The target is an MmcQ-like protein from Bacteroidota.

Target sequence: MADIIQIQELCLSLPGVEECFPFDETTLVFKVSGKMFALIPLEKDPQMMVKCDPDLAEEWRLRFEEVEPAFHMNKKHWNSVILGGTLSWERVEKMLLHSYYLVVQGLPKRLRCTLTLPDSLADYAHPQL

Starting nanobody, numbered sequentially along its chain: QVQLQESGGGLVQPGGSLRLSCAASGFTLDSGVLSWVRQAPGEGREWVSFILAKNDSTYYADSVKGRFTIARDNVKNTLYLLMDSLKSDDTAVYYCAKWESTSGDRVRHYWGQGTQVTVSS

The two are predicted to dock like this:
């Protein structure tokens, strides 16, 4: 079962990640090189908001009832992933790492090259859920 | 300087109750996210409960909902976890923690040293 602190610990284990409260004192935001890749709104039911390839986002929303268009975010590119349901930690982890991958791939080369990224990160371009 | 110190753990039979206390010194409990986090042997950490100082919104993990109550006492500068109907699955080290913004919006974590709770017949 996925838990908010497991998500927090995974995010902080990734290269170049900072934990912030940039909007208020109740939304944890994880950034890599200044770009958001995961958010945890503490005032809501346990969930994470993560970036997703738009085609995968549409697919995952159809496959998993816990996956919805992100609340208060760009719905084309962001999912809300509801925790405490039937999603395994392995699926949640893959969705999170997919988001990190996408954001890292969108960084300027100069910034991306400062990160010591695991070779396995490319596996999360199209994760098998 | 800045310290969180837990107390109130111990050995209790299934169905029993405990009250954990977390005394804060060097800061107040009027800001940030005030938490109880537990770690069972061989397991990862679990966020048991938190209270948001801003508006007193609370969270309880499904595993403890209806059995545990988080509370704070700003006069005593103390966070509490009232645990009822304890089960063997509640056996863990319980940590008090605080997340708060620093300058520049970054989050700082403060942790206590933990108190052991053991539920055993």
């Amino acid at each position: 079962m996925a838990d908010i602190i497991q998500i927090q610990e995974l995010c902080l284990s990734l290269p170049g990640v900072e934990e912030c409260f940039p909007f208020d004192e109740t939304t944890l935001v994880f950034k890599v090189s200044g770009k958001m890749f995961a958010l945890i709104p503490l005032e809501k039911d346990p969930q994470m908001m993560v970036k997703c390839d738009p085609d995968l986002a549409e697919e995952w929303r159809l496959r998993f009832e816990e996956v919805e268009p992100a609340f208060h975010m760009n719905k084309k590119h962001w999912n809300s992933v509801i925790l405490g349901g039937t999603l395994s930690w392995e699926r949640v982890e893959k969705m999170l790492l997919h988001s990190y991958y996408l954001v890292v791939q969108g960084l300027p080369k100069r910034l991306r090259c400062t990160l010591t990224l695991p070779d396995s990160l490319a596996d999360y371009a199209h994760p098998q859920l | 300087q800045v310290q969180l110190q837990e107390s109130g753990g111990g050995l209790v039979q299934p169905g029993g109750s405990l009250r954990l206390s977390c005394a804060a010194s060097g800061f107040t409990l009027d800001s940030g996210v005030l938490s109880w986090v537990r770690q069972a042997p061989g397991e990862g950490r679990e966020w048991v409960s938190f209270i948001l100082a801003k508006n007193d919104s609370t969270y309880y993990a499904d595993s403890v909902k209806g059995r545990f109550t988080i509370a704070r006492d700003n006069v005593k500068n103390t966070l509490y976890l009232l645990m009822d109907s304890l089960k063997s699955d509640d056996t863990a080290v319980y940590y008090c923690a605080k997340w708060e913004s620093t300058s520049g919006d970054r989050v700082r974590h403060y942790w206590g040293q933990g108190t052991q709770v053991t539920v055993s017949s």

Every structure described here, and every gain, loss or tie, is a computed estimate rather than a measurement.

Problem: What happens when the starting nanobody takes F50N + L52K in CDR2 together with W99N in CDR3?

Solution: This candidate is predicted to diminish binding sharply. Originally, binder F50 rests on target L42, L52 on target T26, L42 and E43, and W99 on target Q8. The variant cannot be placed reliably. Replacing three hydrophobic side chains with polar ones probably costs packing, though no single change can be blamed. The starting design remains the current lead.

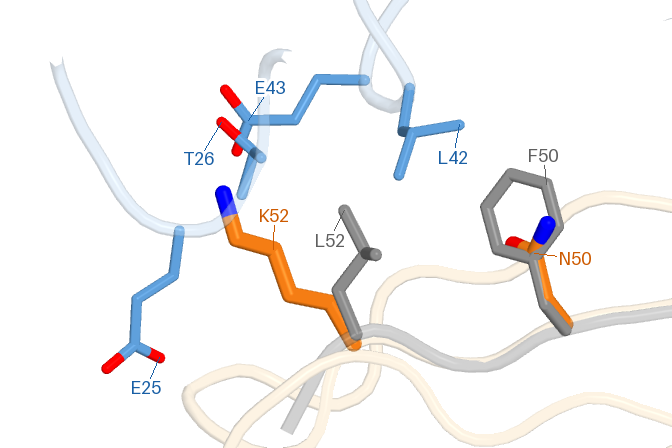
L52K + F50N laid onto the earlier pose near target E25, T26, L42 and E43, with old side chains gray, new ones orange and target residues blue. The close-ups each come from a single predicted structure, whose polar contacts are dashed; the text counts only contacts that most of the models share.

Problem: How does D105M in CDR3 fare?

Solution: It is predicted to boost binding and becomes the current lead. Methionine keeps the backbone hydrogen bond with target F21 and the packing against P22, though it no longer packs against F21. An uncharged side chain may suit this nonpolar spot better than aspartate. Elsewhere, binder G32 and S101 gain backbone hydrogen bonds to target E25, and binder K54 forms a salt bridge with target D24. Binder R45 and W47 lose their packing on target I5 and L42, respectively.

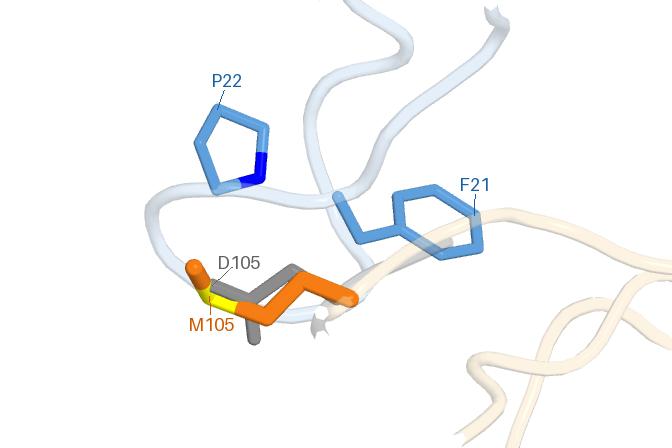
D105M beside target F21 and P22.

Problem: What does a larger ring in CDR2, F50W, do?

Solution: Predicted binding stays about the same. Tryptophan keeps phenylalanine's contact with target L42 and also reaches I4, but the added contact brings no clear benefit here. The current lead keeps F50.

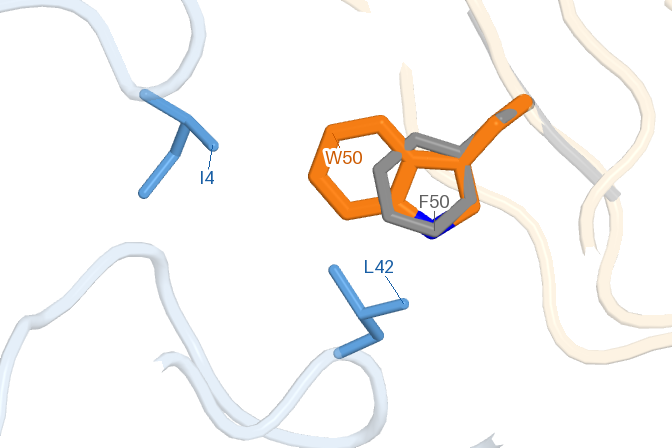
F50W beside target I4 and L42.

Problem: What is the effect of H109I in CDR3?

Solution: The change is predicted to destabilize the complex greatly and is dropped. Binder H109 makes a hydrogen bond to target E19, which an isoleucine side chain cannot do. That loss may contribute, but the candidate has no dependable pose to inspect.

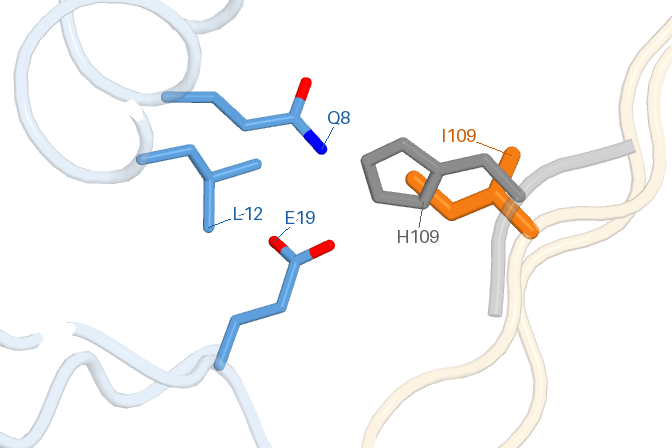
H109I with target Q8, L12 and E19.

Problem: How does the complex respond to W99M in CDR3?

Solution: Methionine is predicted to stabilize it, and joins D105M in the current lead. Where tryptophan lies against polar target Q8, methionine packs against target F21 and L28. Its slender, flexible chain plausibly fits these hydrophobic partners better. Binder V37 loses contact with target I5.

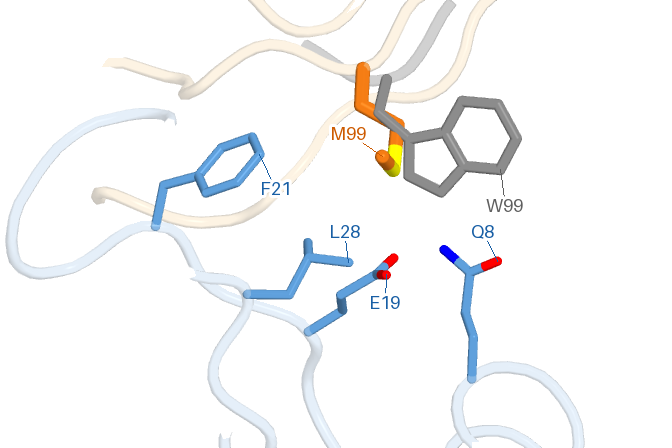
W99M among target Q8, E19, F21 and L28.

Problem: What follows from F50I in CDR2?

Solution: This is predicted to diminish binding substantially, so F50 stays. In the current lead the ring contacts both target I4 and L42, whereas isoleucine only grazes L42, perhaps because it is short and branches close to the backbone. Among other shifts, binder K54 moves its salt bridge from target D24 to E43, binder G32 loses its bond to target E25, and binder Y59 leaves target P46.

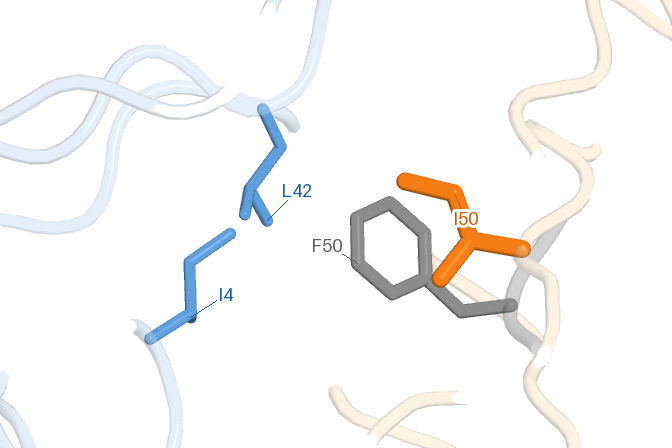
F50I beside target I4 and L42.

Problem: What about the polar change H109Q in CDR3?

Solution: It is predicted to destabilize the complex markedly, and H109 is retained. Glutamine still hydrogen-bonds to target E19, so that bond alone is not enough. Binder M99 loses target F21 and L28, and binder K54 loses target D24, although binder V37 regains target I5. Histidine's ring may help hold the surrounding loop in shape.

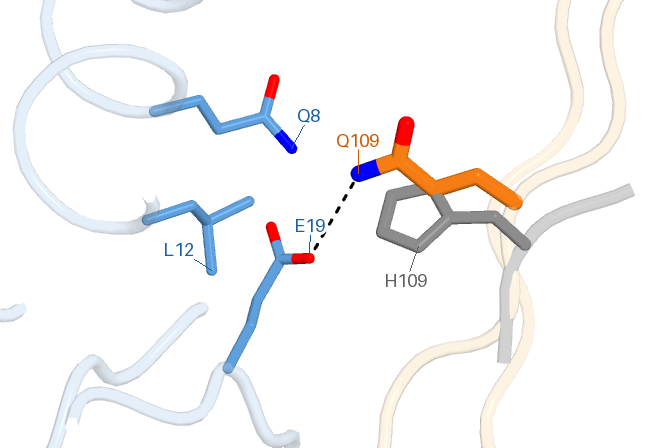
H109Q with target Q8, L12 and E19.

Problem: How does V107R in CDR3 compare with the current lead?

Solution: Arginine is predicted to diminish binding severely and is not kept. Binder V107 pairs backbone to backbone with target E19 and nestles against E19, C20 and F21. No reliable pose emerges for the variant. A long, charged side chain probably fits poorly so close to the target strand.

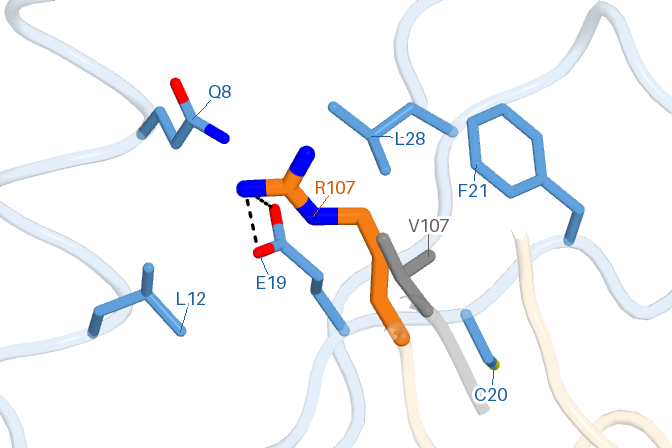
V107R among target E19, C20, F21 and L28.

Problem: What comes of L52Y + R106N + V107I, spanning CDR2 and CDR3?

Solution: Together they are predicted to destabilize the complex greatly, and none is carried forward. In the current lead, L52 touches target T26, L42 and E43, R106 forms a salt bridge with target E18, and V107 lies along the same target strand. Asparagine removes the charge and the other two changes add bulk. Any of these could matter, and the pose is too uncertain to show new contacts.

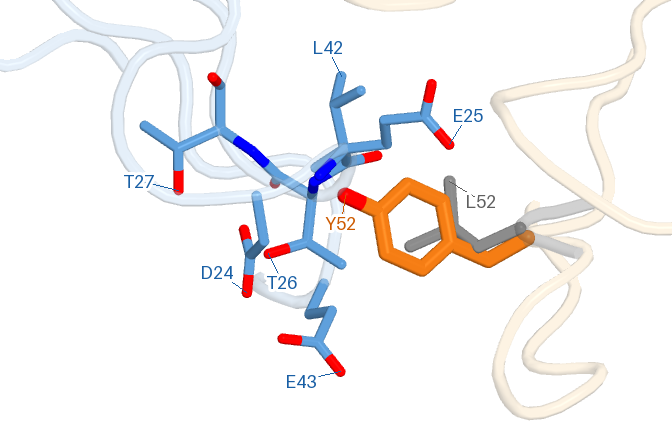
L52Y laid onto the earlier pose near target T26, L42 and E43.

Problem: And L52F + K54N + S101Y, in the same two loops?

Solution: This candidate is predicted to diminish binding steeply and is set aside. Asparagine cannot reproduce the salt bridge from binder K54 to target D24. Aromatic rings may also crowd the places where binder L52 meets target T26, L42 and E43 and binder S101 meets target F21 and E25. The variant has no trustworthy pose, and the three effects cannot be separated.

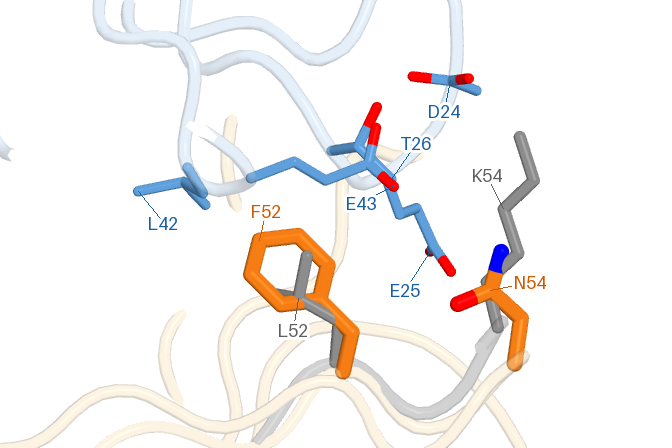
L52F + K54N laid onto the earlier pose near target D24, T26, L42 and E43.

Problem: What does F50W + Y59I + T102G do across CDR2 and CDR3?

Solution: The combination is predicted to boost binding, and all three changes enter the current lead. Binder W50 keeps the packing on target I4 and L42 and adds a hydrogen bond to the L42 backbone, something phenylalanine's ring cannot offer. Binder I59 touches target E43, K44 and P46, where tyrosine reaches only P46. Position 102 has no steady target contact before or after. In the binder framework, V37 regains target I5, while W47 trades target I4 for P46 and gains a backbone hydrogen bond to target D3. This comparison alone cannot divide the credit.

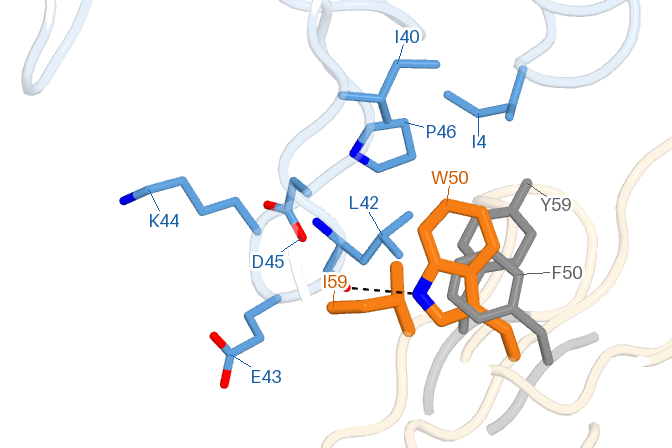
Y59I + F50W with target I4, L42, E43, K44 and P46.

Problem: How does S101Y in CDR3 behave on its own?

Solution: It is predicted to destabilize the complex considerably, so serine stays. Tyrosine still packs against target F21 and E25, but the backbone hydrogen bonds to E25 from binder positions 101 and 32 disappear. Binder K54 also loses target D24, and binder V37 loses target I5. The larger ring probably pushes the binder away from this acidic loop.

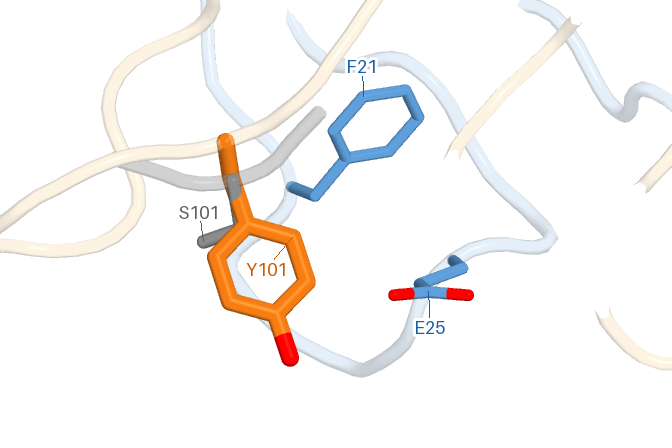
S101Y beside target F21 and E25.

Problem: What results from M99L in CDR3?

Solution: Leucine is predicted to diminish binding strongly, and M99 remains. Both side chains contact target F21 and L28, and binder H109 even gains packing on target E19. The contacts do not explain this result.

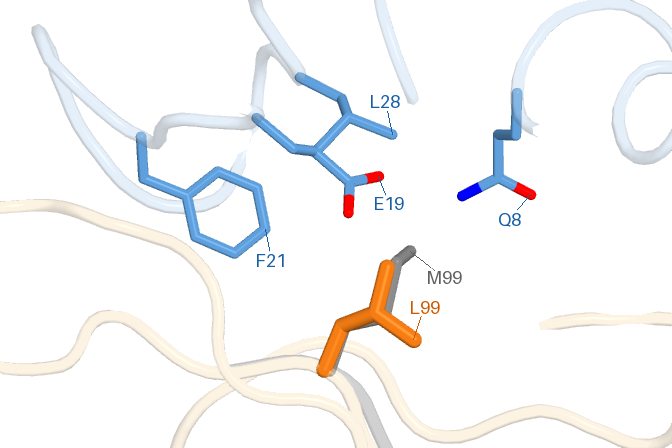
M99L among target Q8, E19, F21 and L28.

Problem: Where does W50L in CDR2 leave the design?

Solution: The predicted stability of the complex is essentially unchanged, and the current lead keeps W50. Leucine holds on to target L42 but gives up I4 and the hydrogen bond, while binder I59 loses its packing. New contacts may compensate: binder V33 meets target F21 and L42, and binder W47 covers target I4.

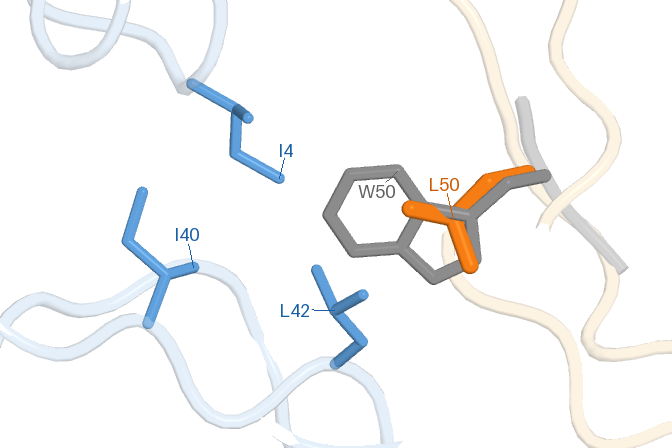
W50L with target I4, I40 and L42.

Problem: What if W50F returns phenylalanine to CDR2?

Solution: The reversal is predicted to diminish binding and is not adopted. Phenylalanine packs against target I4 and L42 but lacks the bond to the L42 backbone. Tryptophan is thus favored over phenylalanine alongside I59 and G102, despite their earlier tie. The bond cannot be the whole explanation, since leucine also lacks it, gains the same contacts through binder V33 and W47, and holds level.

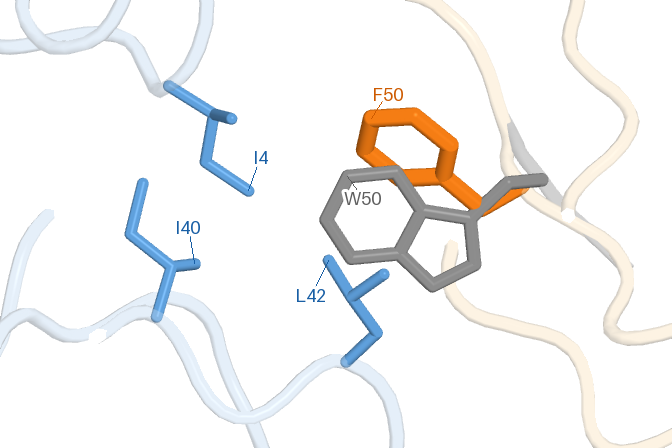
W50F with target I4, I40 and L42.

The best design overall carries F50W + Y59I + W99M + T102G + D105M. It is predicted to boost binding greatly over the start, and its interface is modelled with confidence.

Final sequence: QVQLQESGGGLVQPGGSLRLSCAASGFTLDSGVLSWVRQAPGEGREWVSWILAKNDSTIYADSVKGRFTIARDNVKNTLYLLMDSLKSDDTAVYYCAKMESGSGMRVRHYWGQGTQVTVSS

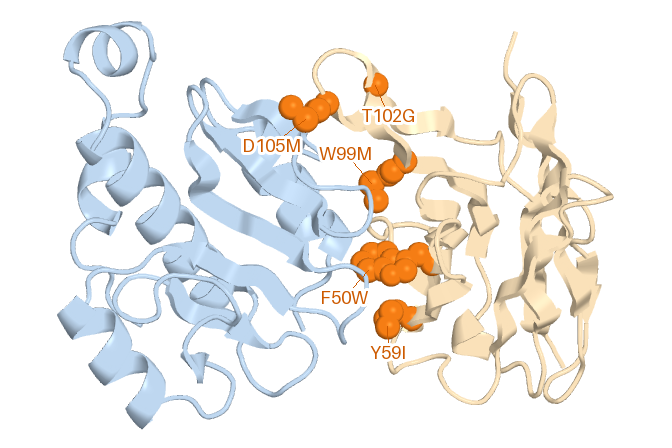
The whole final complex, with the target pale blue, the binder pale orange and side chains that differ from the start as orange spheres.

The predictions favor a binder whose CDR3 follows target E18 to P22, with backbone hydrogen bonds from M105 and compact V107, a positive R106 facing target E18, and H109 bonding to target E19. Flexible M99 suits target F21 and L28. The target's acidic D24 and E25 are met by binder K54 and the backbones of small G32 and S101.

Around target I4, L42 and P46, the predictions favor hydrophobic binder residues: tryptophan or leucine at 50, with L52 and I59 alongside. Binder N55 adds a hydrogen bond to target E43, and framework V37 and W47 cover target I5.

The binder changes predicted to cost most on their own are isoleucine at 50, leucine at 99, tyrosine at 101, arginine at 107, and isoleucine or glutamine at 109. Replacing L52, K54 or R106 also looks risky, though that evidence comes only from combined changes.